Mutating a nanobody against RraB

The target was the ribonuclease E inhibitor RraB from Duganella: MFSNMRKNAPWKVDGPLLWGYFFDGQDRKKLEQLAAELNGKGYGTVGINAQQDKLVLHVEKVETHTPASLDDRDQEFYAVAERYGVFYDGMDVGPAVAPAK

The starting nanobody, numbered sequentially along its chain, was: QVQLAESGGGLVQPGGSLRLSCSASGGISYIMIMGWYRQAPGKQRELVASIVNSRSGATNYADSVKGRFTISRDNVEKRVYLEMNNLKPEDTAVYYCNAWRRFVDYWGQGTQVTVSS

Folding the sequences together gives this model.
């Protein structure tokens, strides 16, 4: 998983990174409520953006993950999404700062 | 599977401008990082500009293009743009759209930019 980024990414990949988490839904109010719960847990809201047939909530957090902690986070977010009647679409990652590598 | 399509390349005189566009497809809801690399004949591929879909909207530029090139993205359409102004002969290269999704880098087929007097 991380070896491709370490070899090929133009940013530092060890340590804290900017992790993004994405939830899909049809009801903006439910996504806003989910965002508020996650904001209370240290996630920042990037936005709720309309796609062709859904809304996508994007939250972010600077943190360090291992493969095991990513799996744990996925399970947590599948459960949270079910509680709000929305869908957890997964996560992605980028540099914690704007790297000039 | 992410597919990237570039457009907007061409032939332009020194001092001219071009706008590159890249769209991502493949049944995906989001891409967190998109950007542009370029490769001139006989040279290694180099980063030109990148942009992160984040609260800060962080961008990164190669020193050689700062102040002349501007990267932007369409938050709704999974699309990235490169506005290239005051073009110089040394900007001549194949420009590749790049995206990072879930630890994997994806690349377009490239679009030729030629700056010639």
């Amino acid at each position: 998983m991380f070896s491709n980024m370490r070899k090929n990414a133009p940013w530092k990949v060890d340590g804290p990174l900017l992790w993004g988490y994405f939830f899909d839904g049809q009801d903006r109010k439910k996504l806003e409520q989910l965002a508020a719960e996650l904001n209370g847990k240290g996630y920042g809201t990037v936005g709720i953006n309309a796609q062709q047939d859904k809304l996508v909530l994007h939250v972010e957090k600077v943190e360090t993950h291992t493969p095991a902690s990513l799996d744990d986070r996925d399970q947590e977010f599948y459960a949270v999404a079910e509680r709000y009647g929305v869908f957890y679409d997964g996560m992605d990652v980028g540099p914690a700062v704007a790297p000039a590598k | 599977q992410v597919q990237l399509a570039e457009s907007g390349g061409g032939l332009v005189q020194p001092g001219g401008s071009l706008r590159l566009s890249c769209s991502a497809s493949g049944g995906i809801s989001y891409i967190m990082i998109m950007g542009w690399y370029r490769q001139a004949p006989g040279k290694q591929r180099e980063l030109v500009a990148s942009i992160v879909n984040s609260r800060s909207g962080a961008t990164n530029y190669a020193d050689s293009v700062k102040g002349r090139f501007t990267i932007s993205r369409d938050n709704v359409e999974k699309r990235v743009y490169l506005e290239m102004n005051n073009l110089k002969p040394e900007d001549t290269a194949v420009y590749y759209c790049n995206a990072w999704r879930r630890f994997v880098d994806y690349w377009g087929q490239g679009t030729q930019v030629t700056v010639s007097s």

All structures and outcomes here came from computer modelling, and none was tested experimentally.

The first design changed N to E at position 53 in CDR2 and F to K at position 103 in CDR3. This sequence was predicted to bind more loosely than the starting nanobody, which remained the reference, the best design so far and the basis for the next. F103 had lain against target M1, F2, M5, W19 and V93, but lysine kept only M1. E53 rested on target H58. Putting a charge on a hydrophobic patch was the likelier cost, although the mutations were not separated.

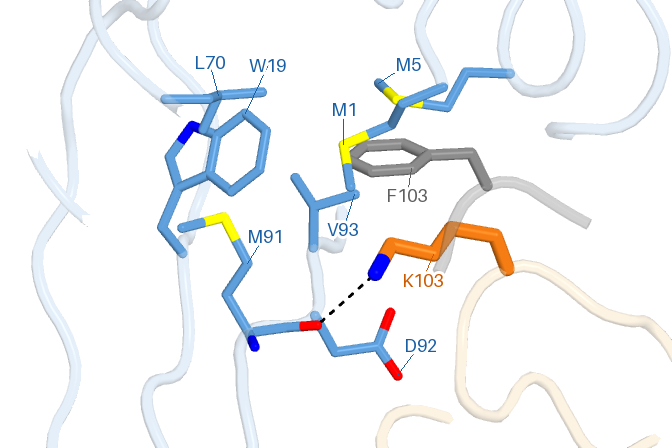
F to K at position 103 near target M1, M5, W19 and V93, with the old side chain gray, the new one orange and the target blue. Each close-up shows one of several predicted models, with close polar atoms joined by dashes; the description keeps to bonds found in a majority of the models.

Next, S to F at position 54 in CDR2 was evaluated, and the result was a far looser predicted binder. Serine had only grazed target L18, V46 and E60. The variant could not be placed reliably on the target, perhaps because the ring lacked room.

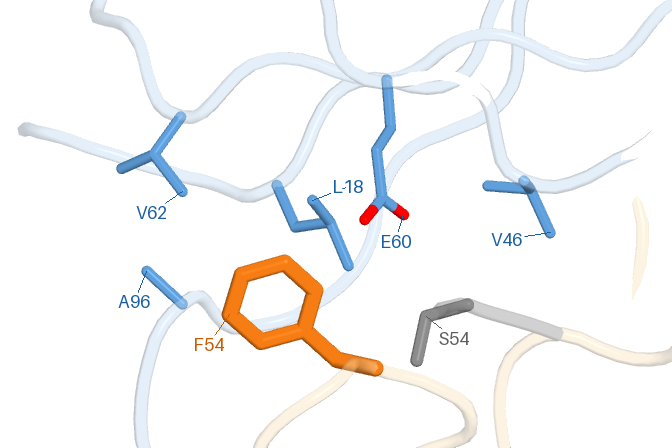
S to F at position 54 near target L18, V46 and E60.

Together, N to K at position 53, W to F at position 100 and R to P at position 102 sharply lowered predicted binding. No dependable complex emerged. In the reference, W100 had contacted target M5, N8, A9 and W11, and the backbone of R102 had hydrogen-bonded to target D92. A smaller ring or a proline, which lacks an amide hydrogen, could have disturbed these CDR3 contacts.

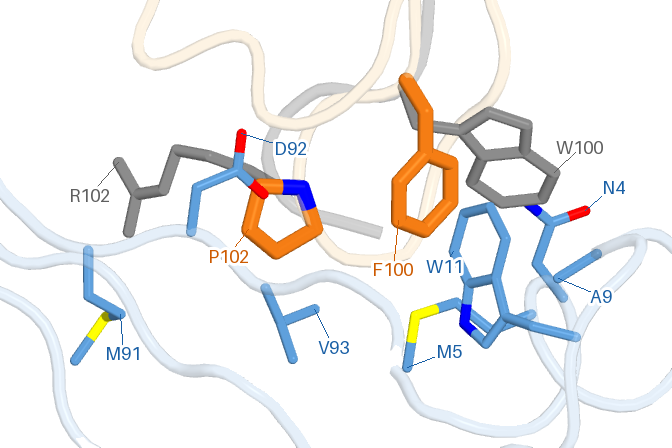
W to F at position 100 and R to P at position 102, overlaid on the reference pose near target M5, W11 and D92.

The sequence containing M to I at position 32 in CDR1 was predicted to bind more tightly and became the reference. Isoleucine kept methionine's contacts with target D92 and V93 and exchanged L18 and G20 for F22, while binder R101 gained a salt bridge to D92. The branched, less flexible side chain may have fitted this strand surface better.

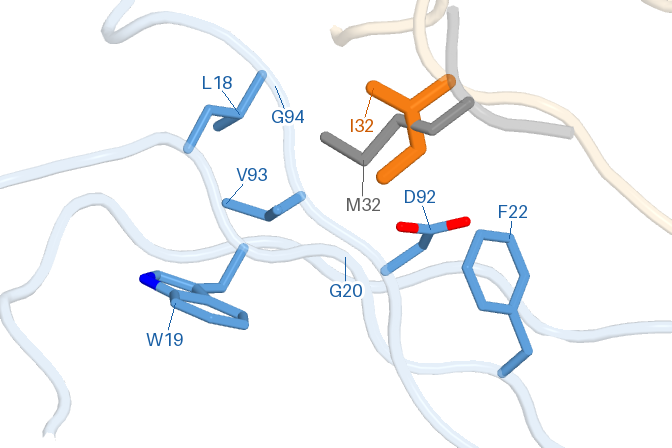
M to I at position 32 near target L18, F22, D92 and V93.

The next design combined Y to F at position 30 in CDR1, V to I at position 52 in CDR2 and V to Q at position 104 in CDR3. It was a looser predicted binder than the reference. F30 still touched target F22 but lacked tyrosine's hydrogen bond to the backbone of target D89. I52 stayed against target P95, and position 104 remained peripheral. The missing hydroxyl was a plausible, unproven cause.

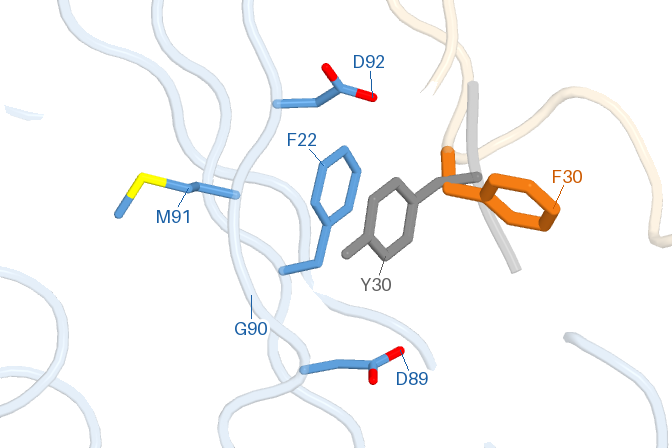
Y to F at position 30 near target F22 and D89.

Three CDR2 mutations, V to I at position 52, S to G at position 54 and R to I at position 55, raised predicted binding, and all entered the reference. I52 kept target P95, and G54 made little contact. I55 retained arginine's contacts with target G44, T45, V46 and E60, including the backbone hydrogen bond to E60, but gave up the salt bridge, which therefore seemed dispensable. Binder Y30 gained hydrogen bonds to target D24 and K54. No single mutation could be credited.

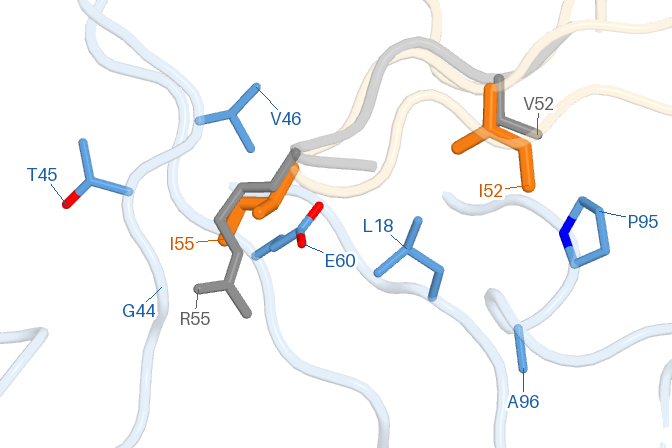
R to I at position 55 and V to I at position 52 near target V46, E60 and P95.

With Y to P at position 30, the nanobody was predicted to bind more loosely. Proline preserved contact with target F22 and V56 but lost tyrosine's hydrogen bonds to D24, K54 and D89. The salt bridge from binder R101 also disappeared. Nonpolar contact alone apparently served this partly charged site poorly.

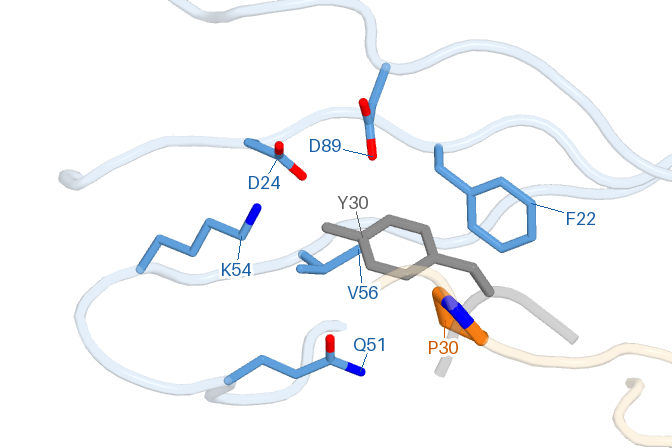
Y to P at position 30 near target F22, D24, K54 and D89.

Changing D to Y at position 105 in CDR3 produced a far looser predicted binder. Aspartate had only brushed target N4, whereas tyrosine reached P10. Meanwhile binder F103 lost its contact with target F2, and its backbone hydrogen bond moved from N4 to N8. The ring may have shifted the loop along the target's first helix.

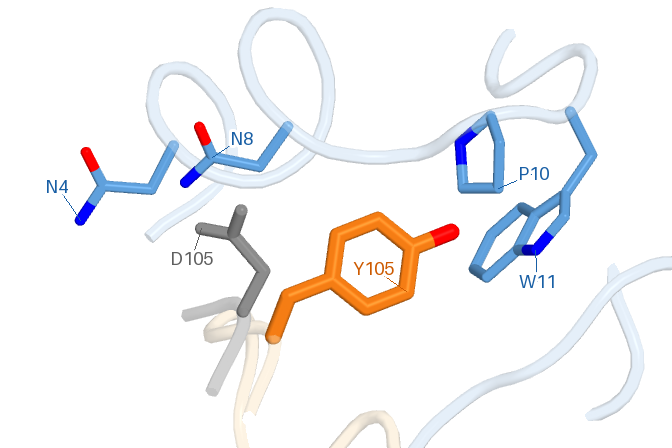
D to Y at position 105 near target N4, N8 and P10.

G to T at position 26 in CDR1, N to G at position 53 and R to S at position 101 in CDR3 greatly reduced predicted binding. The pose was too uncertain to interpret. Serine could not have kept R101's salt bridge to target D92, and exchanging glycines might have reshaped the other loops, but the cause remained unresolved.

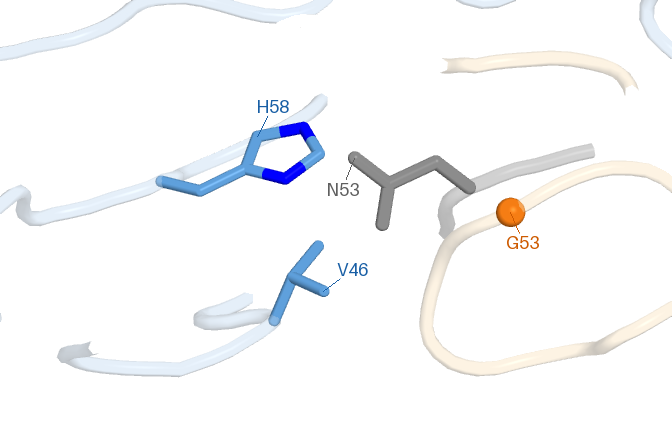
N to G at position 53 near target V46 and H58.

The sequence containing Y to R at position 30 and I to L at position 55 was predicted to bind about as tightly as the reference, which was retained. R30 replaced tyrosine's hydrogen bonds with salt bridges to target D24 and D89, but lost V56 and brought its positive charge near target K54. These effects may have offset each other. L55 reproduced isoleucine's contacts.

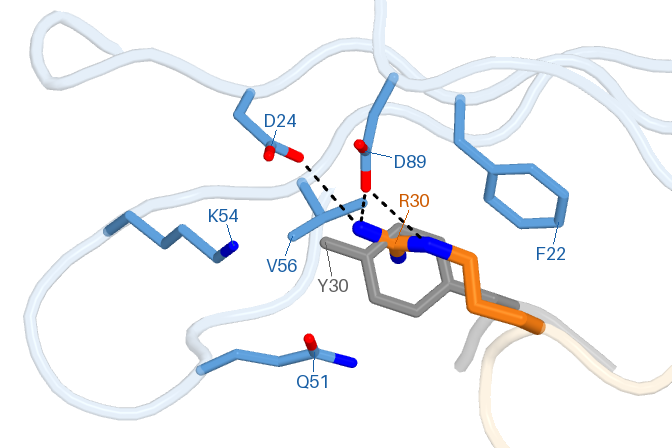
Y to R at position 30 near target F22, D24, K54 and D89.

S to F at position 56 in CDR2 and W to Y at position 100 gave a much looser predicted binder. Serine had skimmed target V97, and F56 found no lasting partner. Y100 kept target A9 and W11 and added P10, but lost M5 and N8, while binder F103 lost target F2 and W19. Tryptophan's larger ring may have been needed to hold CDR3 against the helix.

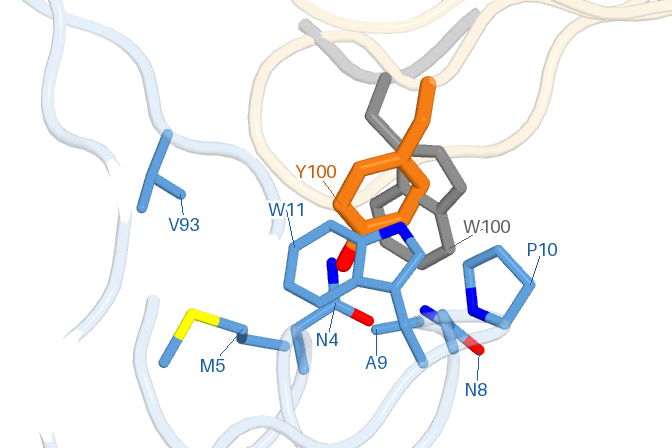
W to Y at position 100 near target M5, N8, P10 and W11.

On its own, G to L at position 26 left predicted binding roughly steady and was not kept. Leucine made the same backbone hydrogen bond to target Q51 as glycine, consistent with a side chain that contributed little.

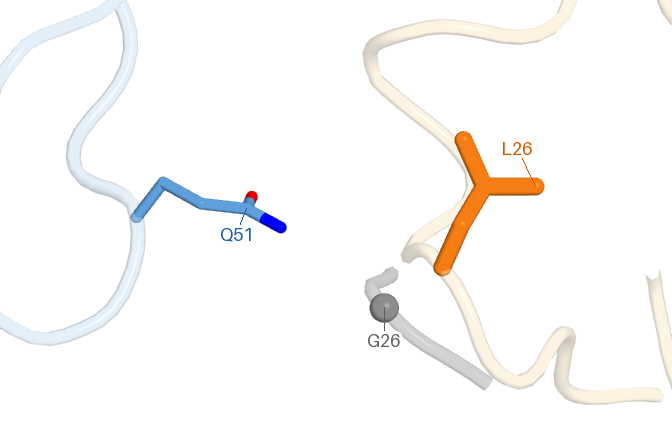
G to L at position 26 near target Q51.

A sequence carrying G to R at position 26, R to H at position 101 and F to Y at position 103 was predicted to bind far more loosely. R26 lost the bond to target Q51, and the shorter, mostly neutral H101 formed no salt bridge with target D92. Y103 kept much of phenylalanine's patch but lost target F2 and M91, possibly because a hydroxyl suited those nonpolar surroundings poorly. Any of these changes could have contributed.

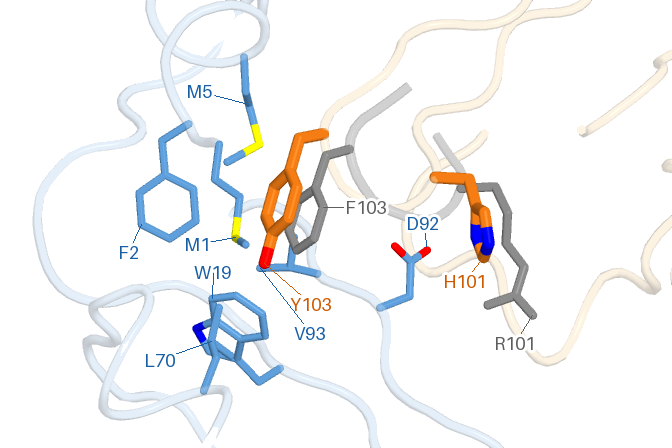
F to Y at position 103 and R to H at position 101 near target F2, M5, W19 and D92.

G to W at position 54 yielded a far looser predicted binder. Where glycine had hardly met the target, tryptophan spread across L18, G20, V46, H58, E60 and D92. However, binder G26 lost its hydrogen bond to target Q51, and binder Y30 lost those to D24 and K54. The bulky ring probably displaced CDR1, so a larger local contact came at the expense of the overall fit.

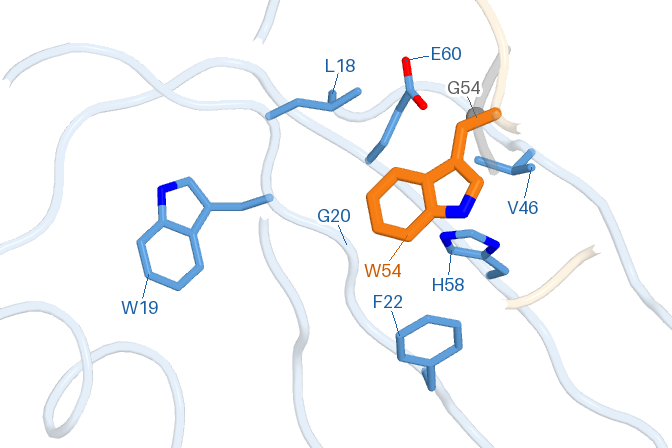
G to W at position 54 near target L18, V46, H58 and E60.

Replacing I with P at position 32 steeply lowered predicted binding, leaving no trustworthy pose. Isoleucine had sat against target F22, D92, V93 and G94. Proline may have both underfilled this site and distorted the CDR1 backbone.

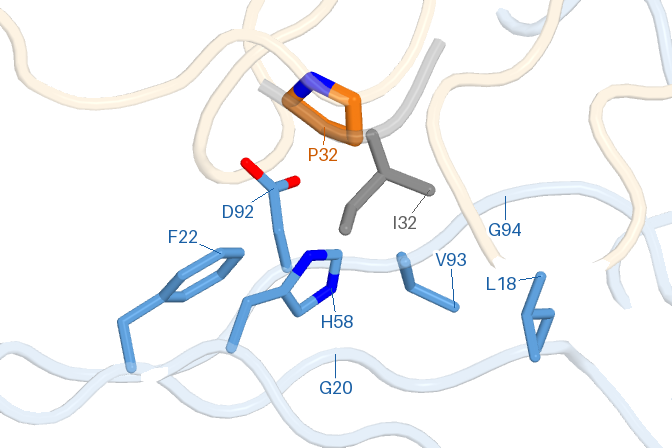
I to P at position 32 near target F22, D92, V93 and G94.

The sequence with G to S at position 26, I to T at position 32 and I to L at position 55 was predicted to bind much more loosely. S26 lost the hydrogen bond to target Q51, and L55 again matched isoleucine. T32 hydrogen-bonded to target D92 but left F22, and binder R101 lost its salt bridge to D92. Threonine may have traded useful hydrophobic contact for competition over that aspartate, although its effect was not isolated.

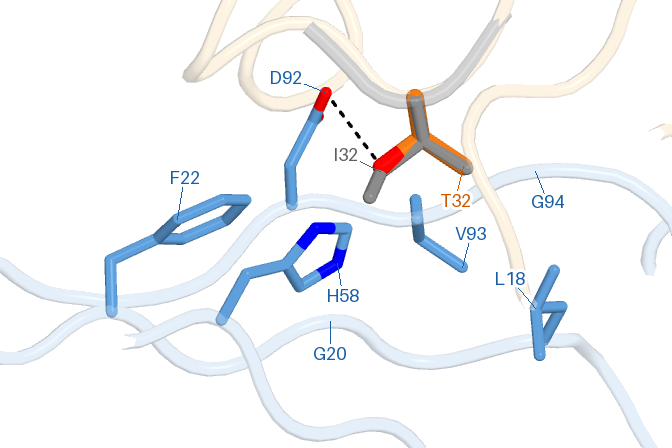
I to T at position 32 near target F22, D92 and V93.

S to N at position 29 in CDR1 gave about as tight a predicted binder as the reference and was set aside. A hydrogen bond to target Q51 gave way to one with the backbone of target A50, apparently an even exchange.

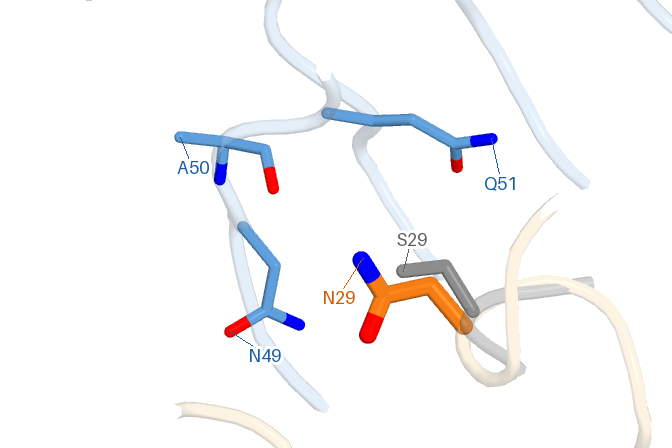
S to N at position 29 near target A50 and Q51.

Combining G to K at position 54, W to L at position 100 and F to W at position 103 strongly reduced predicted binding. No convincing arrangement was found. The design put a long side chain where only small ones had been tolerated and resized both CDR3 aromatic residues, so several explanations were possible.

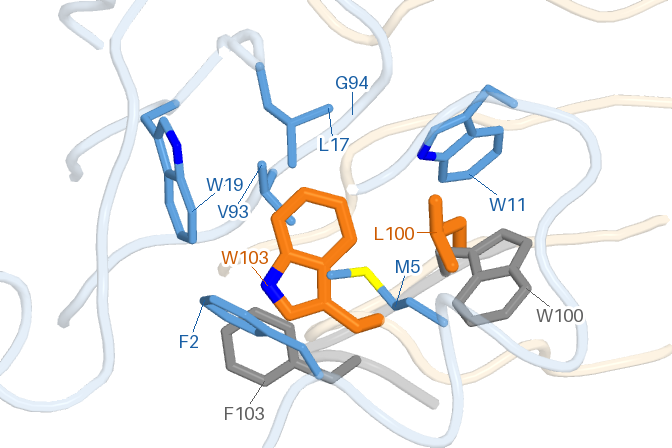
F to W at position 103 and W to L at position 100, overlaid on the reference pose near target M5, W11 and W19.

The sequence containing Y to R at position 30 and I to W at position 33, both in CDR1, was predicted to bind more tightly and became the reference. R30 again formed salt bridges to target D24 and D89 despite nearby K54, this time keeping both F22 and V56. W33 retained isoleucine's contacts with target W11 and P95 and exchanged G94 for P10. Aromatic rings pack well against proline, and the earlier R30 design had been neutral, which pointed to W33. Neither mutation was tested alone, however.

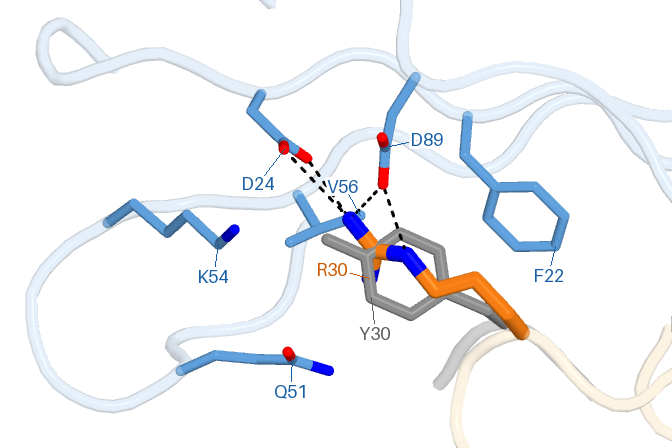
Y to R at position 30 near target F22, D24, V56 and D89.

This design was the best overall, with a confidently modelled interface and far tighter predicted binding than the start. It carried R30, I32, W33, I52, G54 and I55: QVQLAESGGGLVQPGGSLRLSCSASGGISRIIWMGWYRQAPGKQRELVASIINGISGATNYADSVKGRFTISRDNVEKRVYLEMNNLKPEDTAVYYCNAWRRFVDYWGQGTQVTVSS

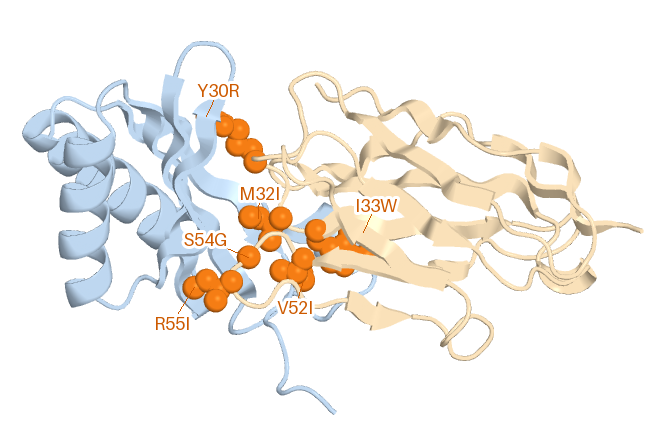
The final complex, with the target pale blue, the nanobody pale orange and the mutated side chains as orange spheres.

The predictions favored hydrophobic contacts supported by well-placed charges. In CDR3, W100 covered target M5, N8, A9 and W11, F103 occupied the patch around M1, F2, M5, W19 and V93, and R101 paired with D92. Every design replacing one of these three binder residues fared worse, although each included other mutations. In CDR1, position 30 suited a long side chain able both to touch target F22 and to bond with D24 and D89, as tyrosine and arginine did. Position 32 favored isoleucine against target F22 and V93, and position 33 accommodated tryptophan among target P10, W11 and P95. In CDR2, aliphatic residues served at position 52, against target P95, and at position 55, against target G44 to V46, while position 54 was best kept small.

The predictions disfavored bulky rings at binder positions 54 and 105, proline at 30 or 32, and probably polar replacements at 32 or 103. New contacts appeared to be of little use when they disturbed those already holding the loops against the target.